# Fitting a minibinder to the exposed strands of YabP

An exposed stretch of β-sheet poses a mixed chemical problem. Its free backbone groups need hydrogen-bond partners at the proper distance and angle, while its side chains place oily surfaces right beside charges. This site on the sporulation protein YabP, from the Terrabacteria group, presents such a surface to a 91-residue minibinder. All structures and binding effects described here come from computation, not measurement.

Target sequence: MDNRLESVTLISEIKLNDRKKVSLSGLKKLVSFDPEEFVMDTNLGPLVLKGSNLEIVKLDIIDGNLQIKGKINSLVYLDGKDSKKDNGILAKLFK

Starting binder: MELEEISLEEAEELLKQNFYLHLVEGEDPNEIDVYLAGSIEDAKELISLFQEEPPRTIVYAGEEAEEELKEAIREAKENGEYRNIRFYRVR

A model of the two together, with the target as the first chain:
């Protein structure tokens, strides 16, 4: 089946500036957020942004655009079957 | 959560107090409803509500976006297409 009509205006892009600002598109839903973590549902799947002092600068729900400022530590796409259960990787980062 | 309509002058004073601000188009394309939250917890509630039944646009304004919001409101008033701008606060 042809999915091109669904994606005409739903290109997912991420722009990271100076580790202090993220601009992203293709946002379907801001699932949760706080100053250390943003959890987002995007056209390319779940996405987690981690950092400190994170703040929303601009959120456009209709167009699916989100701008975040703060100190950016990581940006990780989570595939549904192998993302959240990989605590071992996080533990290794502390060694 | 309760919403209370406030004046433009009251909204501008609330922005000085570091309220989180959401700019939302109303159901009428010539109206802009602006929602102000005084905390991140209130802002989360507004975002959750609007994502269930999305308005046209939400602009999330912190302190650094205050001038952009004021400019958008001024342009809407001058353009005439946004003849009615209503401000609400979360209580």
């Amino acid at each position: 089946m042809d999915n091109r009509l669904e994606s005409v205006t739903l290109i997912s892009e991420i722009k990271l500036n100076d580790r202090k600002k993220v601009s992203l598109s293709g946002l379907k839903k801001l699932v949760s957020f706080d100053p250390e973590e943003f959890v987002m549902d995007t056209n390319l799947g779940p996405l987690v942004l981690k950092g400190s002092n994170l703040e929303i600068v601009k959120l456009d729900i209709i167009d699916g655009n989100l701008q975040i400022k703060g100190k950016i530590n990581s940006l990780v796409y989570l595939d549904g079957k192998d993302s959240k259960k990989d605590n071992g990787i996080l533990a290794k980062l502390f060694k | 959560m309760e919403l209370e309509e406030i004046s433009l002058e009251e909204a501008e004073e609330l922005l000085k107090q570091n309220f989180y601000l959401h700019l939302v188009e109303g159901e009428d394309p010539n109206e802009i409803d602006v929602y102000l939250a005084g905390s991140i917890e209130d802002a989360k509630e507004l975002i959750s509500l609007f994502q269930e039944e999305p308005p046209r646009t939400i602009v999330y304004a912190g302190e650094e976006a205050e001038e952009e919001l004021k400019e958008a409101i001024r342009e809407a008033k001058e353009n005439g297409e946004y003849r009615n701008i209503r401000f609400y606060r979360v209580r």

At the outset, the binder's second helix lies against target residues including Leu30, Phe33 and Leu59, and its fourth strand meets target Lys58 and Ile61. Each trial makes one or two replacements in the parent, the best design so far, and is compared with it. Replacements always refer to the binder.

## Trial 1: Q51F and E64K

The predicted grip of the Q51F/E64K variant on the target loosens. In the parent, Gln51 of helix 2 hydrogen-bonds to the backbone of target Leu30, and Glu64 of helix 3 forms a salt bridge with target Lys69. Phenylalanine cannot make that hydrogen bond, and lysine reverses the charge. Either could be responsible, and the variant cannot be placed reliably on the target.

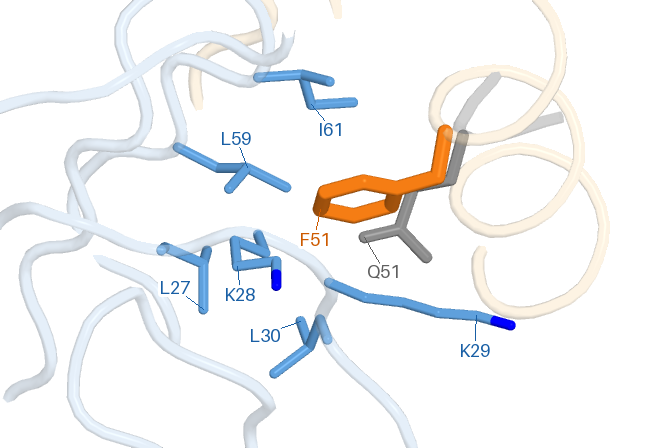
Q51F near target Lys29, Leu30, Leu59 and Ile61, with the old side chain gray, the new one orange and target residues blue. In every panel, a dashed line is a polar contact in that particular model; the text counts only contacts that most of the models share.

## Trial 2: V59Q

Introducing V59Q leaves the predicted affinity about unchanged. Val59, in binder strand 4, only grazes target Lys58 and Leu59. Glutamine rests against target Leu59 and Ile61, and its backbone hydrogen-bonds to that of Leu59. The cost of partly burying a polar amide may offset the closer fit. Valine stays.

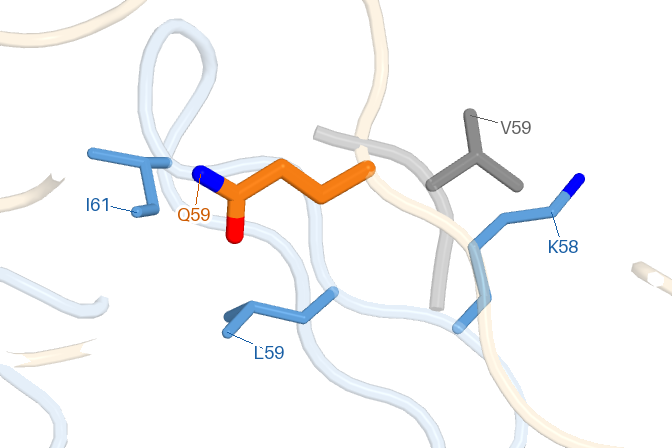
V59Q with target Lys58, Leu59 and Ile61.

## Trial 3: K44M and R56E

Together, K44M and R56E appear inconsequential for modelled binding. In helix 2, methionine gives up the hydrogen bond from Lys44 to the backbone of target Phe33, but lies against target Ser32 and Phe33. In the binder's loop, Glu56 meets target Ile62 more fully than arginine does. Gains and losses may cancel, and neither replacement is kept.

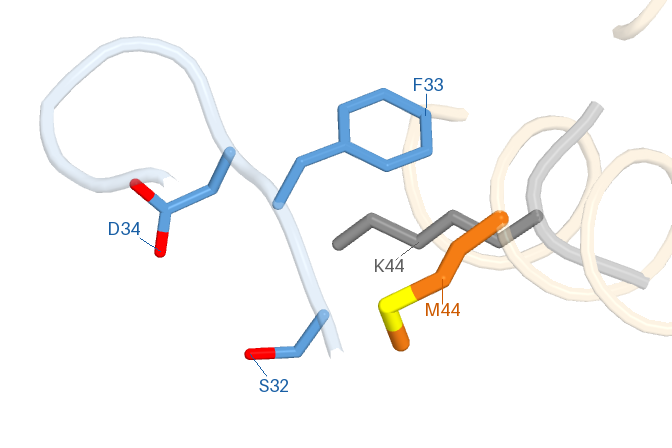
K44M with target Ser32, Phe33 and Asp34.

## Trial 4: I40K and A61S

With I40K and A61S, the computed grip tightens. Ile40 of helix 2 covers target Phe33, Asp34 and Pro35, whereas lysine only brushes Pro35. Binder loop residue 61 advances from a glancing contact to a backbone hydrogen bond with target Val57, and binder Thr57 gains one with target Ile61. Better strand pairing plausibly explains the gain, though neither replacement can be credited alone. Both enter the parent.

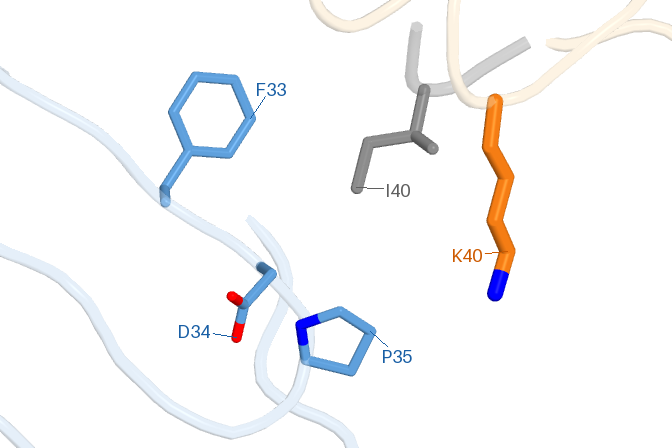
I40K with target Phe33, Asp34 and Pro35.

## Trial 5: E31S and I58T

Introducing E31S and I58T decreases the predicted affinity. Position 31, in binder strand 3, has no lasting target contact in either form. In strand 4, Ile58 touches target Lys58 and Asp60, while the smaller threonine reaches only Lys58. Binder Ile47 also shifts from target Ile56 to Leu59. Lost packing may matter, but so may an indirect effect of E31S.

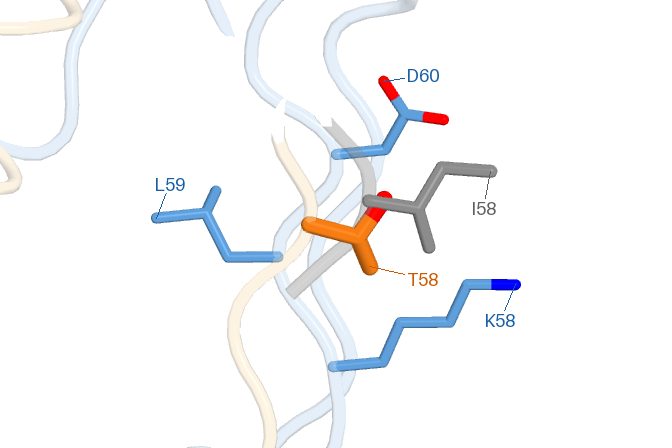
I58T with target Lys58, Leu59 and Asp60.

## Trial 6: Q51L

Q51L appears strongly detrimental to predicted binding. The parent's Gln51 sits against target Leu30 and Ile61 while hydrogen-bonding to the Leu30 backbone. Leucine offers similar bulk without the amide, and no dependable bound arrangement emerges. This single replacement suggests that the hydrogen bond helps anchor helix 2.

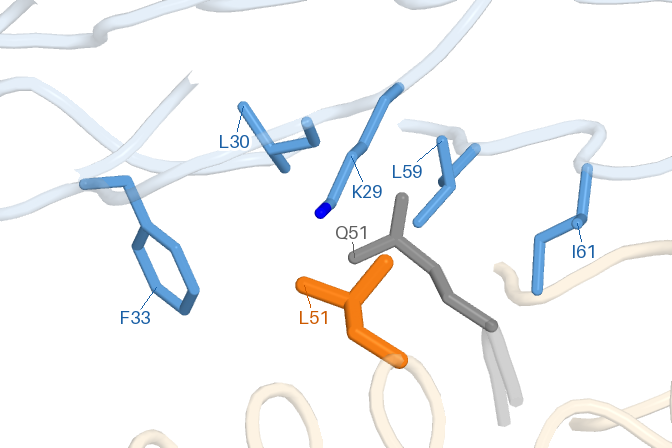
Q51L with target Lys29, Leu30, Phe33, Leu59 and Ile61.

## Trial 7: P55V and E66I

The modelled grip of the P55V/E66I variant loosens sharply. Neither the binder's loop residue Pro55 nor Glu66 of helix 3 steadily contacts the target. Afterwards, Val55 skims target Ile62 and Ile66 stays clear. Binder Arg56 gains a salt bridge to target Asp63, but binder Glu63 loses its bridge to target Lys69, and binder Ile47 leaves target Ile56. The harm seems indirect.

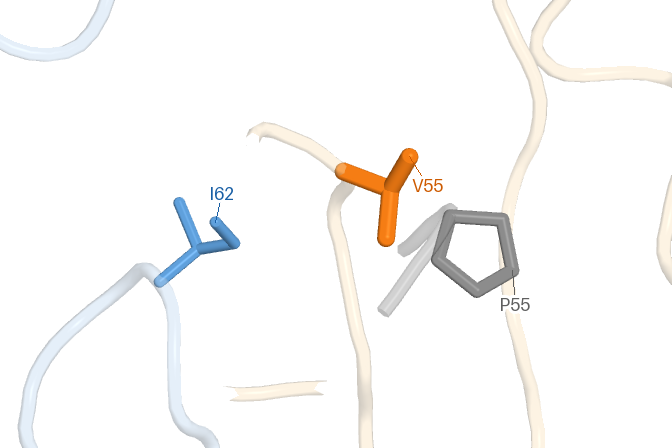
P55V with target Ile62.

## Trial 8: P55V

Introducing P55V alone decreases the computed affinity. Neither residue holds a steady target contact, so the contacts do not explain the result. Proline restricts the backbone, and this parent's loop may benefit from that restraint. The drop is smaller than in trial 7, suggesting that E66I adds harm there.

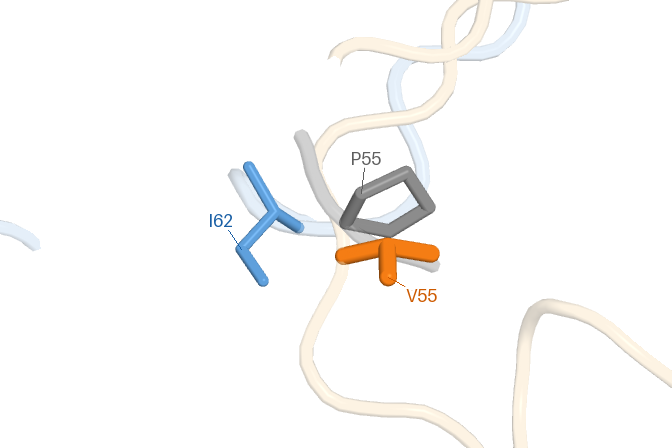
P55V beside target Ile62.

## Trial 9: P54G and I58T

P54G with I58T appears beneficial to predicted binding. Binder Gly54 lightly touches target Ile62, where proline has no steady contact, and Thr58 again keeps target Lys58 but loses Asp60. Elsewhere, Tyr20 of binder strand 2 settles against target Phe33 and Glu55, hydrogen-bonding to the latter. Some contacts go, including the backbone bond between binder Ser61 and target Val57.

A more flexible loop may let the binder reseat itself. I58T also belongs to the losing pair in trial 5, but neither replacement is tested alone, so the credit stays with the combination. Both are carried forward.

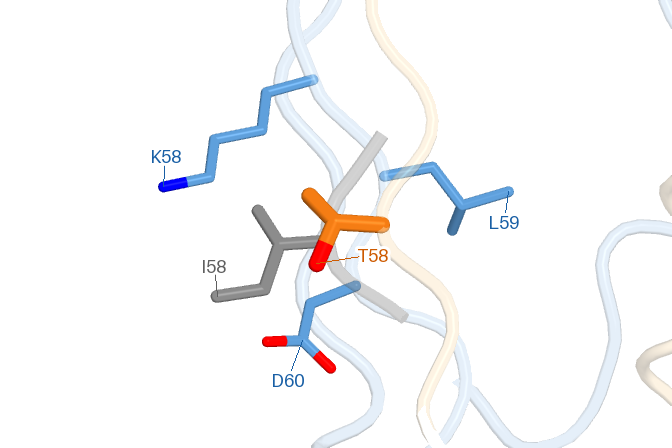
I58T beside target Lys58, Leu59 and Asp60.

## Trial 10: Q51I and E64A

The predicted grip of the Q51I/E64A variant loosens greatly. Isoleucine cannot reproduce the bond from Gln51 to the backbone of target Leu30, and alanine removes most of the Glu64 side chain, which now rests on target Val57. The variant's placement is uncertain. Given trial 6, the missing amide is the likelier cause.

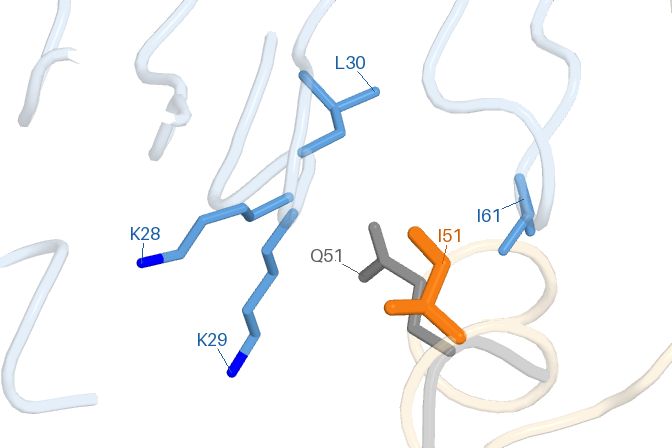
Q51I, with the variant laid onto the earlier design's pose, near target Lys28, Lys29, Leu30 and Ile61.

## Trial 11: Q51M and V59M

Introducing Q51M and V59M greatly decreases the expected affinity. In the parent, Gln51 bonds to the backbone of target Leu30 and Val59 pairs with target Leu59, but the variant yields no trustworthy complex. Methionine has glutamine's flexibility without its hydrogen-bond donor, which fits the other losses at position 51, although V59M may contribute too.

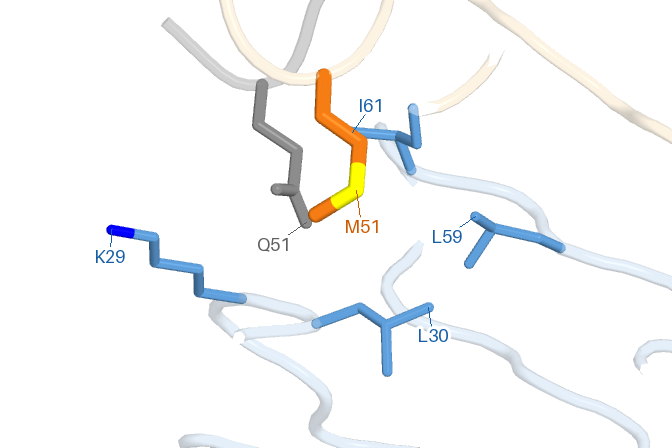
Q51M with target Lys29, Leu30, Leu59 and Ile61.

## Trial 12: R56M and S61R

The loop replacements R56M and S61R appear highly detrimental to computed binding. Arg56 lies against target Ile62 and forms a salt bridge with target Asp63, while uncharged methionine merely grazes target Ile61. Ser61 touches target Glu55 and hydrogen-bonds to the backbone of target Ile56. Arginine, perhaps too large for that spot, holds no contact. Both ends of strand 4 thus lose support.

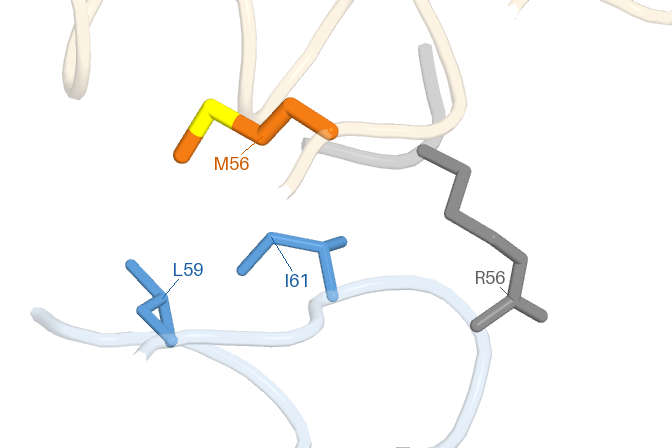
R56M, with the old binder laid onto the new pose, near target Leu59 and Ile61.

## Trial 13: K40F and E64D

With K40F and E64D, the modelled grip becomes far looser. In this parent, Lys40 lies along target Phe33, Asp34 and Pro35 and forms a salt bridge with target Glu55. Phenylalanine preserves the packing but has no charge, and binder Tyr20 and Ser61 also lose hold of Glu55. The shorter Asp64 scarcely reaches target Val57. The polar network seems important, though the two effects cannot be separated.

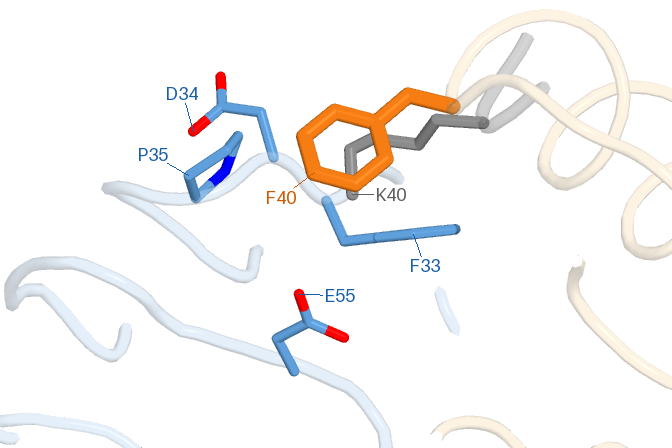
K40F with target Phe33, Asp34, Pro35 and Glu55.

## Trial 14: V59M

Introducing V59M alone sharply decreases the predicted affinity. The backbone bond to target Leu59 survives, but the side chain now meets target Ile56 instead of Leu59. Binder Tyr20 and Ser61 lose target Glu55, and a salt bridge gained between binder Glu64 and target Lys69 does not compensate. The longer hydrophobic side chain may nudge the binder out of position.

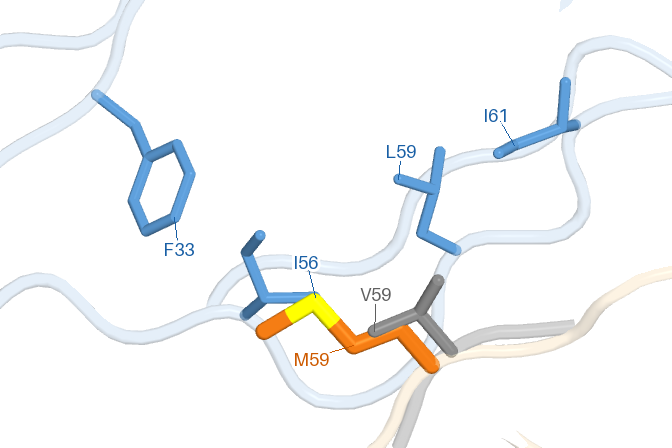
V59M with target Phe33, Ile56, Leu59 and Ile61.

## Trial 15: F50I

F50I appears very detrimental to modelled binding. Both side chains at this helix 2 position only brush target Ile61. Yet binder Tyr20 loses target Phe33 and Glu55, even as binder residues 51, 58 and 61 gain packing. The phenylalanine ring may support the binder's own shape, and through it the interface.

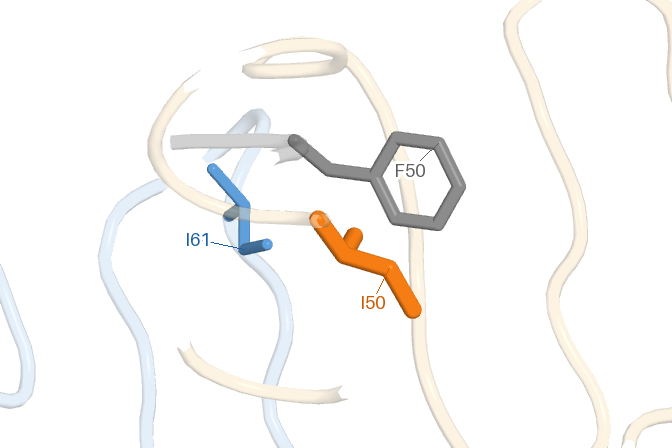
F50I with target Ile61.

## Trial 16: P55V

Made in the present parent, P55V tightens the predicted grip. Proline skims target Ile62 and valine skims both Ile61 and Ile62, too small a difference to explain the gain. The same replacement is harmful in trial 8, before Gly54 and Thr58 are present. With glycine next door, the loop may adopt a shape that suits valine. P55V joins the parent.

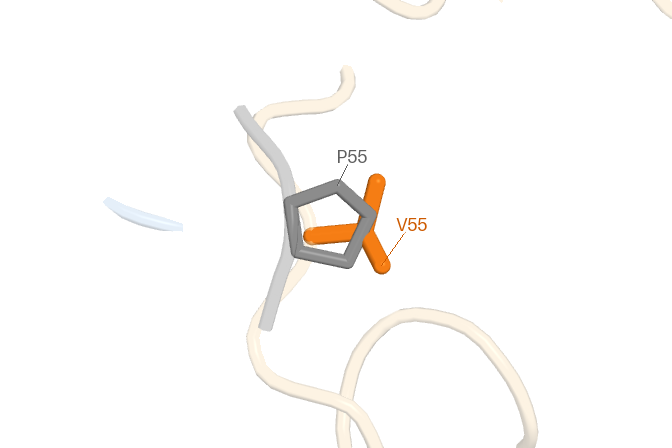
P55V, with no target residue near enough to be drawn.

## Trial 17: Y20R

Introducing Y20R greatly decreases the computed affinity. Tyrosine offers a ring to target Phe33 and a hydrogen bond to target Glu55. Arginine could in principle pair with that glutamate, but makes no lasting contact. Binder Lys40 also loses its salt bridge and its packing against target Phe33 and Pro35, suggesting that Tyr20 helps organize this patch.

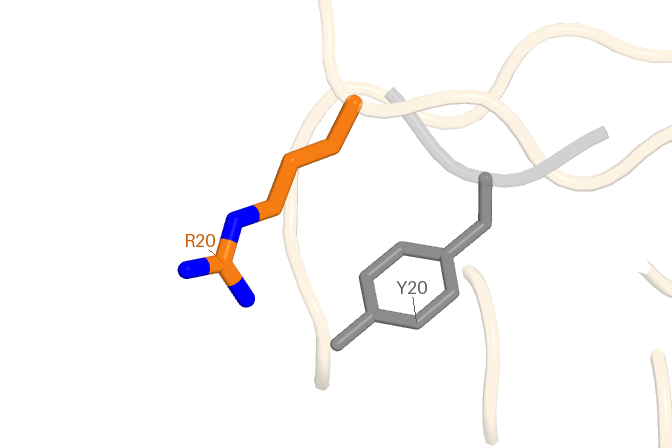
Y20R, with the old binder laid onto the new pose and no target residue near enough to be drawn.

## Trial 18: V59Y

V59Y appears severely detrimental to predicted binding. Tyrosine retains the backbone bond and packing with target Leu59 and adds target Ile56, but binder Tyr20 parts from target Phe33 and Glu55. As with methionine, reaching Ile56 may disturb the neighboring patch. Glutamine, tolerated in an earlier parent, does not make that contact.

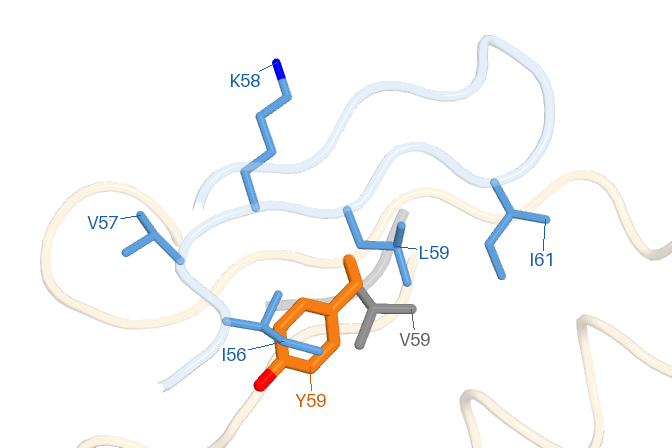
V59Y with target Ile56, Val57, Lys58, Leu59 and Ile61.

## Trial 19: Y20D and V55T

The expected grip of the Y20D/V55T variant loosens drastically. Aspartate loses the tyrosine's contacts and may be repelled by target Glu55. Binder Lys40 comes away from target Phe33 and Pro35, while binder Ser61 trades target Glu55 for a backbone bond with Val57. Thr55 keeps valine's faint contacts, so Y20D is the likelier cause.

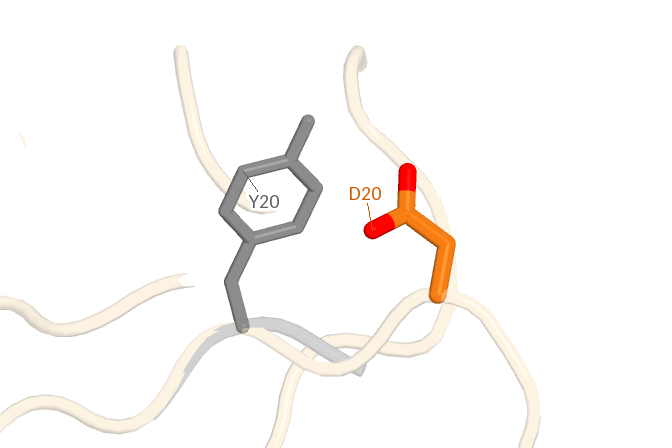
Y20D, with the old binder laid onto the new pose and no target residue within drawing range.

## The resulting design

The best design is the parent established in trial 16. It carries I40K, P54G, P55V, I58T and A61S, has a confidently modelled interface, and is predicted to bind far better than the start.

Final binder: MELEEISLEEAEELLKQNFYLHLVEGEDPNEIDVYLAGSKEDAKELISLFQEEGVRTTVYSGEEAEEELKEAIREAKENGEYRNIRFYRVR

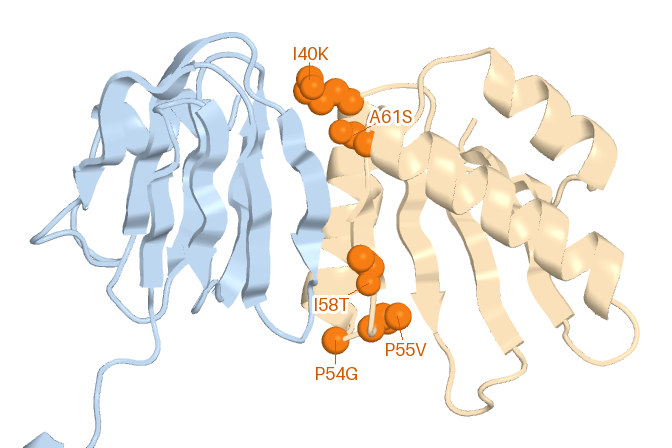
The whole final complex, with the target pale blue, the binder pale orange and side chains that differ from the start as orange spheres.

## What this target wants from a binder

The predictions favor a binder that satisfies the target's exposed backbone. Binder Thr57 and Val59 pair with target Ile61 and Leu59, flanked by a positive Arg56 for target Asp63 and a small, polar Ser61 for the backbone of target Ile56. On helix 2, Gln51 and Lys44 bond to the backbones of target Leu30 and Phe33, while Ile47 supplies hydrophobic packing. Around target Phe33 and Glu55, the favored side chains combine a nonpolar body with a polar tip, as binder Tyr20 and Lys40 do.

The predictions disfavor hydrophobic replacements for binder Gln51, charged ones for Tyr20, methionine or tyrosine at 59, and isoleucine in place of Phe50. Variants that remove the salt bridges of Lys40 or Arg56 also fare poorly, though each carries a second replacement. Valine at 55 is favored only in the design that already has Gly54 and Thr58, so the loop's residues are best chosen together.